The target is a YqcC family protein from Marinomonas.

Target sequence: METYHKLADLLLELETVLRKMDLWEMEVPTKEDLLSQEPFCIDTLSFLQWLKFILLPNFKMMIEQSVPLPTQCNISPMAEEYFTGETWKHRQVNSIIQSIKDIDELLSSTDNV

Starting antibody Fv, its heavy (HC) and light (LC) chains each numbered sequentially: VH: QVQLVQSGAEVKKPGSSVKVSCKASGGTFFLYSVSWVRQAPGQGLEWMGWIISFYGIENYAQKFQGRVIITADESSNTAYMELNSLKSEDTAVYYCAKDRRNNFLSQIQGSDDYEDIWGQGTMVTVSS VL: DIVLTQTPLSLPVSLGDQASISCRSSQSLVNSFGNNYLHWYLQKPGQSPKLLIYKGSNRFSGVPDRFSGSGSGTDFTLKISRVEAEDLGVYFCSQISLRLPVTFGAGTKLELK

The predicted pose of the binder on its target:
């Protein structure tokens, strides 16, 4: 119960940071793009698209339906790789990465109850 | 854990339609995709299509495009496959199964956590 | 569509024999990350198919270690080191690849001599 509330707060924080940085509005993926079998849909989606159209909806639904949460979560290395490059010089990038690290830590450090 | 329970056998006339249900228990459709696969008597397996209702995604094998409609009802945890304009060669056992595409949990866990979940099959017989 | 060709179509054995089943794909099933999208199923009479091997060589949970899968790209092999009565049935290879429909081999019937 408490883990679900903490996760909901972290998902809201992630969405809030993305909206504040004008990164929430993006090209809607095609149906085919969402069919990827590669990690993080790396062949068809940007990491931002994966966050908005895969990560957030899946976790929100898991919370709403009280589905057991994963006890291993390792998203932050992909976030670091995506945001370390070229065009991501702004300070708000660190806020996105930290929000994702907090999710990883929450889920990997607690037993699902 | 998750079980898929399908509707009972049906006998149909050529030109009619059949709608087979597949109810999930012990889990939820939002974390899984559902495929439909059929097997004519004494023959191999034939993939018909799949759905992820959460994303509004359905995809059909070209052979069935225009004749098959795959849908899902979140409130009842039930998927459906409707096959129209039935012919005698549509006589088969119809299975629903968890499709391995788009496995969110594997992506975030960094694991090869595979599940193998099939319904018990629904015999559909098409005869005059 | 990707065509999977299984050989042999019928494999008569005695209990305790080693069995080997081949699956050849019309297109490569390995992606740039080294994953082979080829799986093996066993279907016993009156039952739905059951997964044995996924991604070319990984045994599914609960599958005995006498089952092994090998191969990469277009050529794949399923081996049973010592056939037991519970292993009798029809073996299918199956592929899932990017943006193509799921396809199955025609099956190999493992039966007693």
């Amino acid at each position: 119960m408490e883990t679900y509330h903490k996760l909901a707060d972290l998902l809201l924080e992630l969405e809030t940071v993305l909206r504040k940085m004008d990164l929430w509005e993006m090209e809607v993926p095609t149906k085919e793009d969402l069919l990827s079998q590669e990690p993080f849909c790396i062949d068809t989606l940007s990491f931002l698209q994966w966050l908005k159209f895969i990560l957030l909806p899946n976790f929100k639904m898991m919370i709403e339906q009280s589905v057991p949460l994963p006890t291993q979560c390792n998203i932050s290395p992909m976030a670091e790789e995506y945001f370390t490059g070229e065009t991501w010089k702004h300070r708000q990038v660190n806020s996105i990465i930290q929000s994702i690290k907090d999710i990883d830590e929450l889920l990997s450090s607690t037993d699902n109850v | 854990q998750v079980q898929l329970v399908q509707s009972g056998a049906e006998v149909k006339k050529p030109g009619s339609s059949v709608k087979v249900s597949c109810k999930a228990s012990g889990g939820t459709f939002f974390l899984y995709s559902v495929s439909w696969v059929r097997q004519a008597p004494g023959q191999g397996l034939e993939w018909m299509g799949w759905i992820i209702s959460f994303y509004g995604i359905e995809n059909y094998a070209q052979k069935f495009q225009g004749r098959v409609i795959i849908t899902a009802d979140e409130s009842s945890n039930t998927a459906y496959m409707e096959l129209n304009s039935l012919k005698s060669e549509d006589t088969a056992v119809y299975y629903c199964a968890k499709d391995r595409r788009n496995n969110f949990l594997s992506q975030i866990q960094g694991s090869d956590d595979y599940e193998d979940i099939w319904g018990q099959g629904t015999m559909v017989t098409v005869s005059s | 569509d990707i065509v999977l060709t299984q050989t042999p179509l019928s494999l008569p054995v005695s209990l305790g024999d080693q069995a080997s089943i081949s699956c050849r794909s019309s297109q490569s099933l390995v992606n740039s990350f080294g994953n082979n999208y080829l799986h093996w199923y066993l279907q016993k009479p009156g039952q739905s198919p059951k997964l044995l091997i996924y991604k070319g060589s990984n045994r599914f949970s609960g599958v005995p270690d006498r089952f092994s899968g090998s191969g990469s790209g277009t050529d794949f092999t399923l081996k049973i080191s010592r056939v037991e009565a519970e292993d009798l049935g029809v073996y299918f290879c199956s592929q899932i690849s990017l943006r193509l429909p799921v396809t199955f081999g025609a099956g190999t019937k493992l039966e007693l001599k």

All structures and effects on binding described here are a model's predictions, not measured results.

## Round 1: HC N102R + LC L98V

The HC N102R + LC L98V variant is predicted to bind about as well as the starting design, which remains the baseline. HC N102 only grazes target L34, S36 and I54, whereas the longer arginine lies against target Q37. LC position 98 stays peripheral as leucine or valine. The added contact brings no evident net gain.

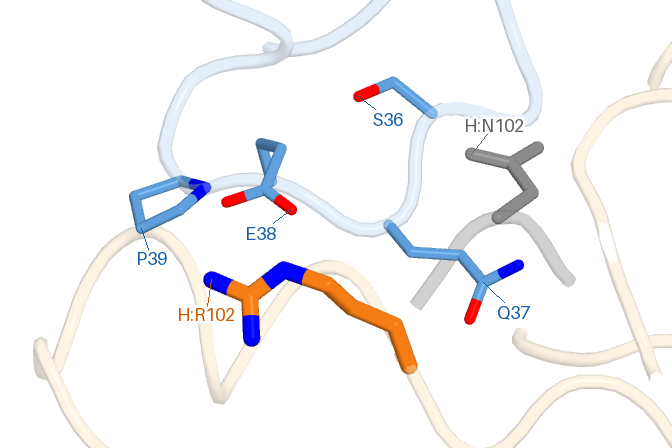
HC N102R near target S36, Q37, E38 and P39 (blue), with the old side chain (gray) overlaid on the pose of the new one (orange). Each close-up shows one of several predicted models, with close polar atoms joined by dashes; the text goes by what most predictions agree on, which may be fewer bonds.

## Round 2: HC F54L + LC S97L

In this model, HC F54L + LC S97L appears to improve binding, and the pair enters the baseline. HC L54 keeps the phenylalanine's contacts with target P57 and M61 and adds N58, suggesting that a flexible aliphatic group suits this helical surface. LC L97 has no lasting contact, but elsewhere HC T28, R101 and Q107 now meet target V67, L35 and P39, respectively. Either substitution could be responsible.

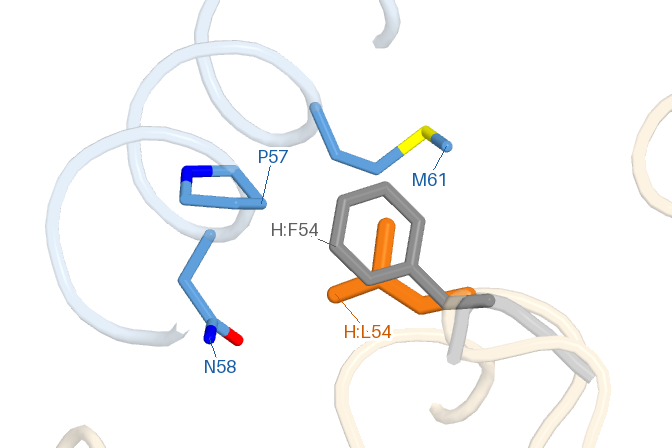
HC F54L beside target P57, N58 and M61.

## Round 3: HC L31I + HC R101N

The computed effect of HC L31I + HC R101N is negligible, and the baseline stands. HC I31 retains target M62 but loses N58. The shorter HC N101 gives up target L35, and HC Q107 loses a hydrogen bond to the target F40 backbone. These contacts seem dispensable here, unless the substitutions offset each other.

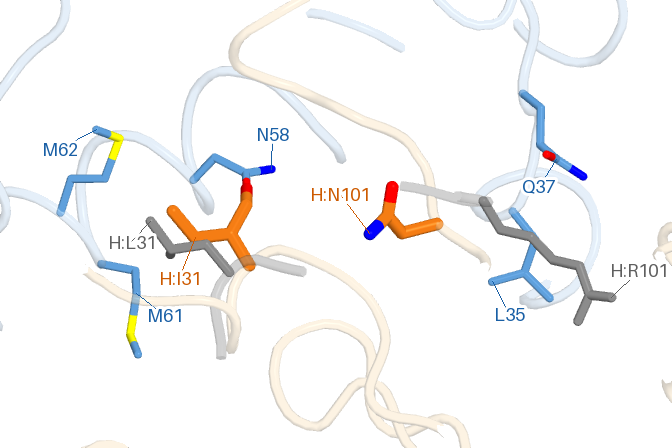
HC L31I + HC R101N with target L35, Q37, N58, M61 and M62.

## Round 4: HC N103R

The HC N103R variant is expected to bind better and becomes the baseline. Asparagine forms a hydrogen bond to the backbone of target Q37, while arginine rests against that residue instead. Its long side chain may provide a contact surface worth more than the bond it replaces. Its charge may also suit the nearby target E38, although no salt bridge appears.

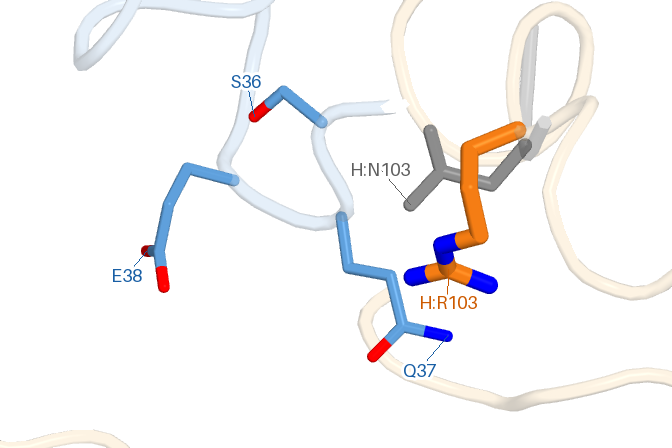
HC N103R beside target S36, Q37 and E38.

## Round 5: HC L31K

As modelled, HC L31K weakens binding and is set aside. Leucine touches target M61, whereas lysine finds no stable partner. A charged group is plausibly a poor match for this nonpolar patch. New contacts from HC F29 to target M62 and V67, and a salt bridge from LC R99 to target E32, do not compensate.

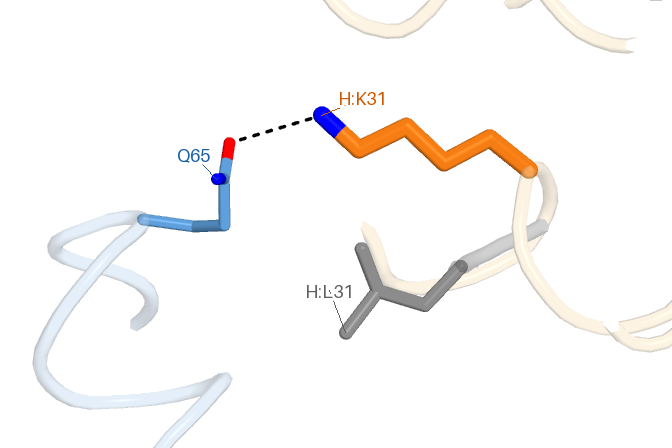
HC L31K near target Q65, with the old binder overlaid on the new pose.

## Round 6: HC F104L

The predicted verdict on HC F104L is strongly detrimental, so phenylalanine stays. Its ring, in the third HC binding loop, sits among target W50, I54, L55, N58 and F59. Leucine still reaches W50, L55 and N58 but loses I54 and F59. Hydrophobicity alone seems insufficient: the pocket probably needs the breadth of an aromatic ring.

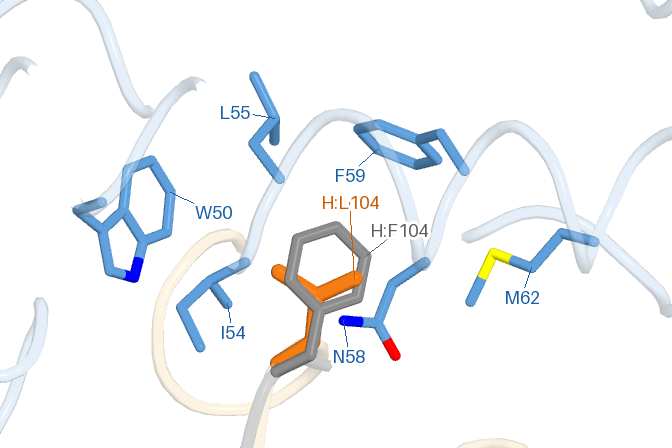
HC F104L among target W50, I54, L55, N58, F59 and M62.

## Round 7: HC F104Q + HC Y114I + LC N35H

The HC F104Q + HC Y114I + LC N35H variant is predicted to bind far worse than the baseline and is dropped. HC Q104 hydrogen-bonds to the target L34 backbone but keeps only I54 of the ring's former partners. HC I114 loses the tyrosine's hydrogen bond to target Q37, and LC H35 loses the asparagine's bond to target E38. Given round 6, the vacated pocket is a likely cause, though the polar losses may contribute.

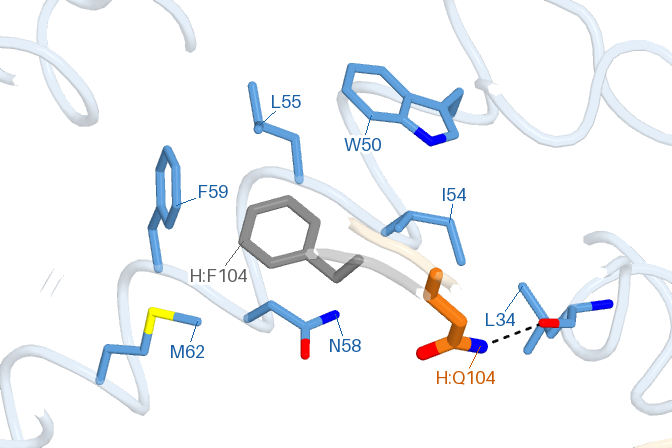
HC F104Q with target L34, W50, I54, L55 and F59.

## Round 8: HC T28N + HC L31V + HC N102I

In this model, HC T28N + HC L31V + HC N102I leaves a weaker binder, and the baseline holds. HC position 28 shifts from target V67 to P68, and the shorter HC V31 no longer reaches target M61. HC N102 hydrogen-bonds to target N58 in the current baseline, which an isoleucine side chain cannot do. Any of these changes could account for the decline.

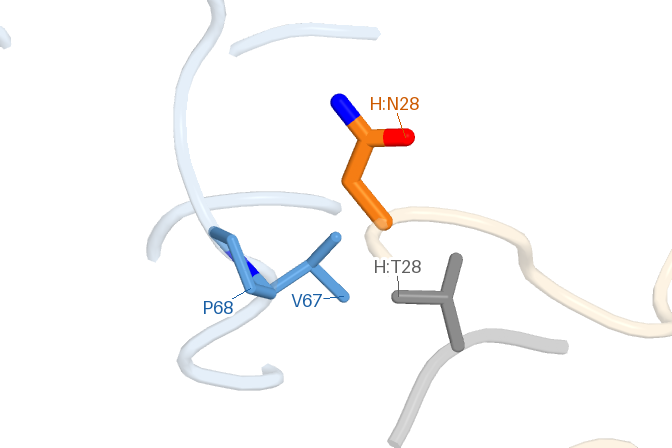
HC T28N near target V67 and P68, with the old binder overlaid on the new pose.

## Round 9: HC I108G + LC Y37F

HC I108G + LC Y37F is computed to be severely detrimental and is discarded. In the baseline, HC I108 nestles among target W50, F59, P70, C73 and I75, with a main-chain hydrogen bond to the N74 backbone. LC Y37 only brushes target Q37, E38 and D43. The variant cannot be placed reliably, so its contacts are unknown. Glycine removes a hydrophobic anchor and may loosen the loop, making it the likelier cause, although it is not tested alone.

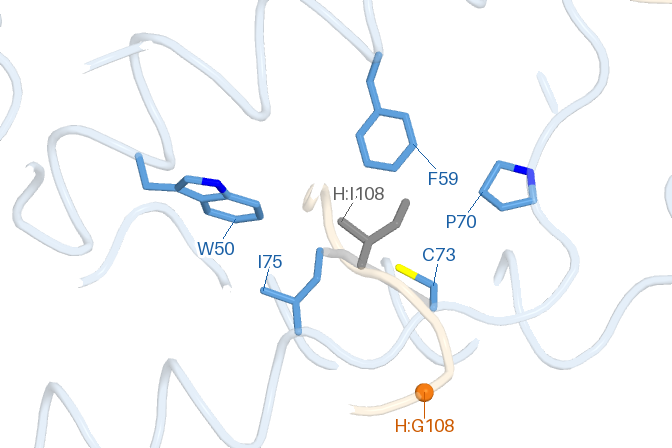
HC I108G overlaid on the baseline pose, among target W50, F59, P70, C73 and I75.

## Round 10: HC F30S + HC G56D + LC F33Y

The HC F30S + HC G56D + LC F33Y variant is expected to bind better, and all three substitutions join the baseline. HC D56 preserves a backbone hydrogen bond to target K31 and adds a salt bridge to it. LC Y33 keeps the ring against target I42 and D43 and gains a hydrogen bond to the I42 backbone, presumably through its hydroxyl. HC S30 gives up the phenylalanine's contact with target M62. The polar additions plausibly drive the gain, but their shares cannot be separated.

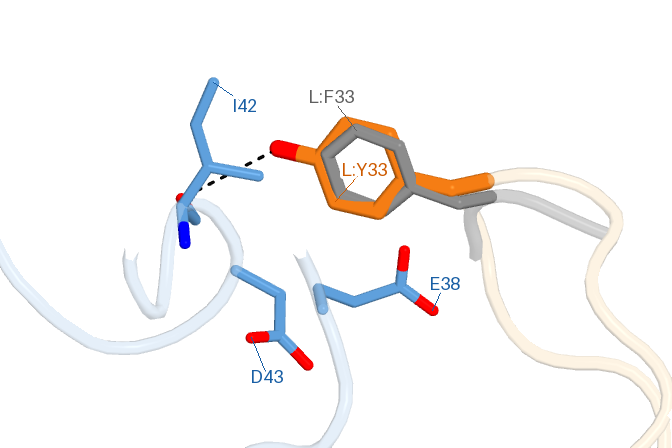
LC F33Y beside target E38, I42 and D43.

## Round 11: HC L31I + HC I57L + HC Q107N

As modelled, HC L31I + HC I57L + HC Q107N reduces binding and is not kept. HC position 31 has no persistent contact before or after, and HC position 57 retains target K31 and L35. HC N107 still lies against target P39 and F40 but lacks the glutamine's hydrogen bonds to target W50 and the E38 backbone. The shorter amide probably cannot reach, though this need not explain the whole loss.

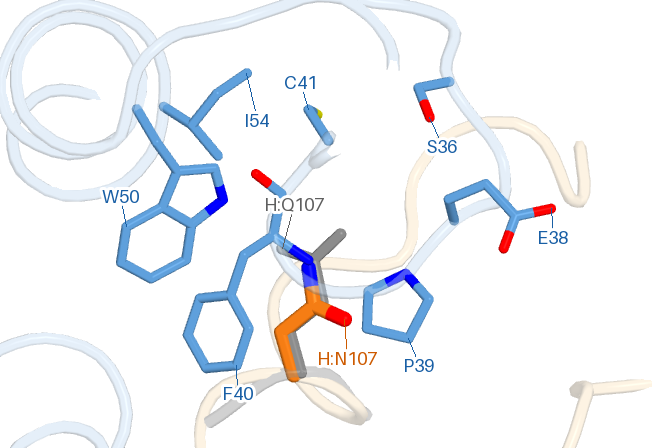
HC Q107N with target E38, P39, F40 and W50.

## Round 12: HC I57L

The predicted verdict on HC I57L alone is unfavorable, so isoleucine stays. Both isomers touch target K31 and L35, and the contacts do not explain the difference. Isoleucine's branching near the backbone may give a closer fit. This substitution could therefore also underlie the decline in round 11.

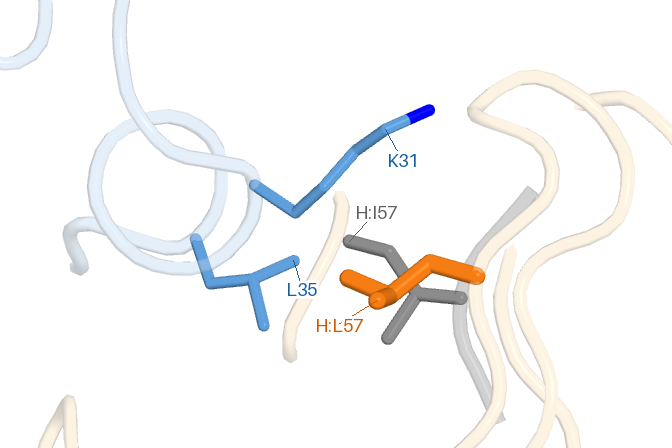
HC I57L against target K31 and L35.

## Round 13: HC L31I + LC I96T

The HC L31I + LC I96T variant is predicted to bind worse, leaving the baseline unchanged. HC I31 gains target M61 and M62, and LC T96 forms a backbone hydrogen bond to target Q37, which isoleucine only skims. Meanwhile HC Y114 loses its own bond to Q37. That exchange may be unfavorable, but the contacts give no firm explanation.

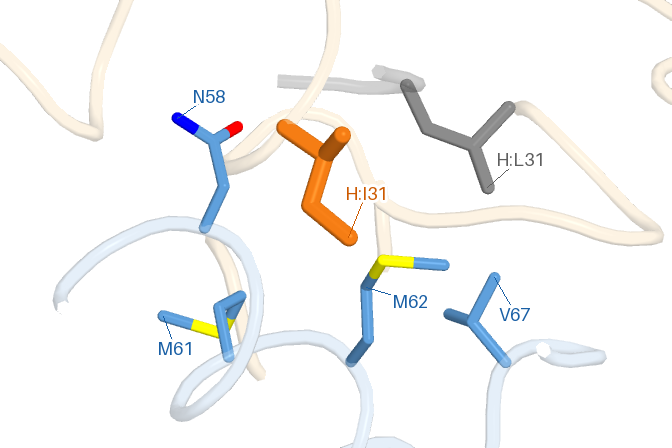
HC L31I near target N58, M61, M62 and V67, with the old binder overlaid on the new pose.

## Round 14: HC I57L + LC I96T

In this model, HC I57L + LC I96T appears to weaken binding, and the baseline is retained. HC L57 keeps target K31 and L35, and LC T96 again makes its backbone bond to target Q37. Since HC I57L is unfavorable alone, the result shows only that LC I96T does not rescue it.

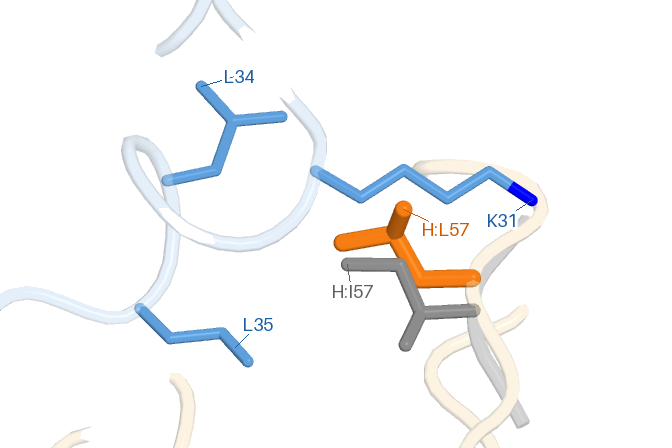
HC I57L with target K31, L34 and L35.

## The resulting design

The best design is the round 10 baseline, carrying HC F30S + HC F54L + HC G56D + HC N103R + LC F33Y + LC S97L. It is predicted to bind far better than the start, with a confidently modelled interface.

Final sequence: VH: QVQLVQSGAEVKKPGSSVKVSCKASGGTFSLYSVSWVRQAPGQGLEWMGWIISLYDIENYAQKFQGRVIITADESSNTAYMELNSLKSEDTAVYYCAKDRRNRFLSQIQGSDDYEDIWGQGTMVTVSS VL: DIVLTQTPLSLPVSLGDQASISCRSSQSLVNSYGNNYLHWYLQKPGQSPKLLIYKGSNRFSGVPDRFSGSGSGTDFTLKISRVEAEDLGVYFCSQILLRLPVTFGAGTKLELK

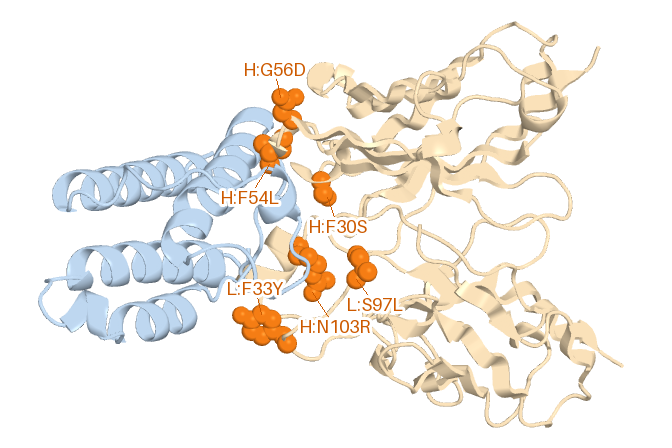
The final complex, with the target pale blue, the binder pale orange and the substituted side chains as orange spheres.

## What the target asks of a binder

The predictions favor hydrophobic anchors around target W50 and F59: an aromatic ring at HC 104 and, probably, a branched aliphatic side chain at HC 108. Nearby, glutamine at HC 107 makes hydrogen bonds that asparagine misses. Single substitutions support arginine over asparagine at HC 103, against target Q37, and isoleucine over leucine at HC 57, against target K31 and L35.

Around this core, the predictions favor leucine at HC 54 by target P57 and M61, aspartate at HC 56 facing target K31, and tyrosine at LC 33 by target I42, though each is supported only in combination. HC Y114 and LC N35 seem worth keeping as polar partners for target Q37 and E38.

The changes to avoid are smaller or polar anchors, lysine at HC 31, leucine at HC 57 and possibly threonine at LC 96. In these models, neither a conservative substitution nor an added contact guarantees that binding is preserved.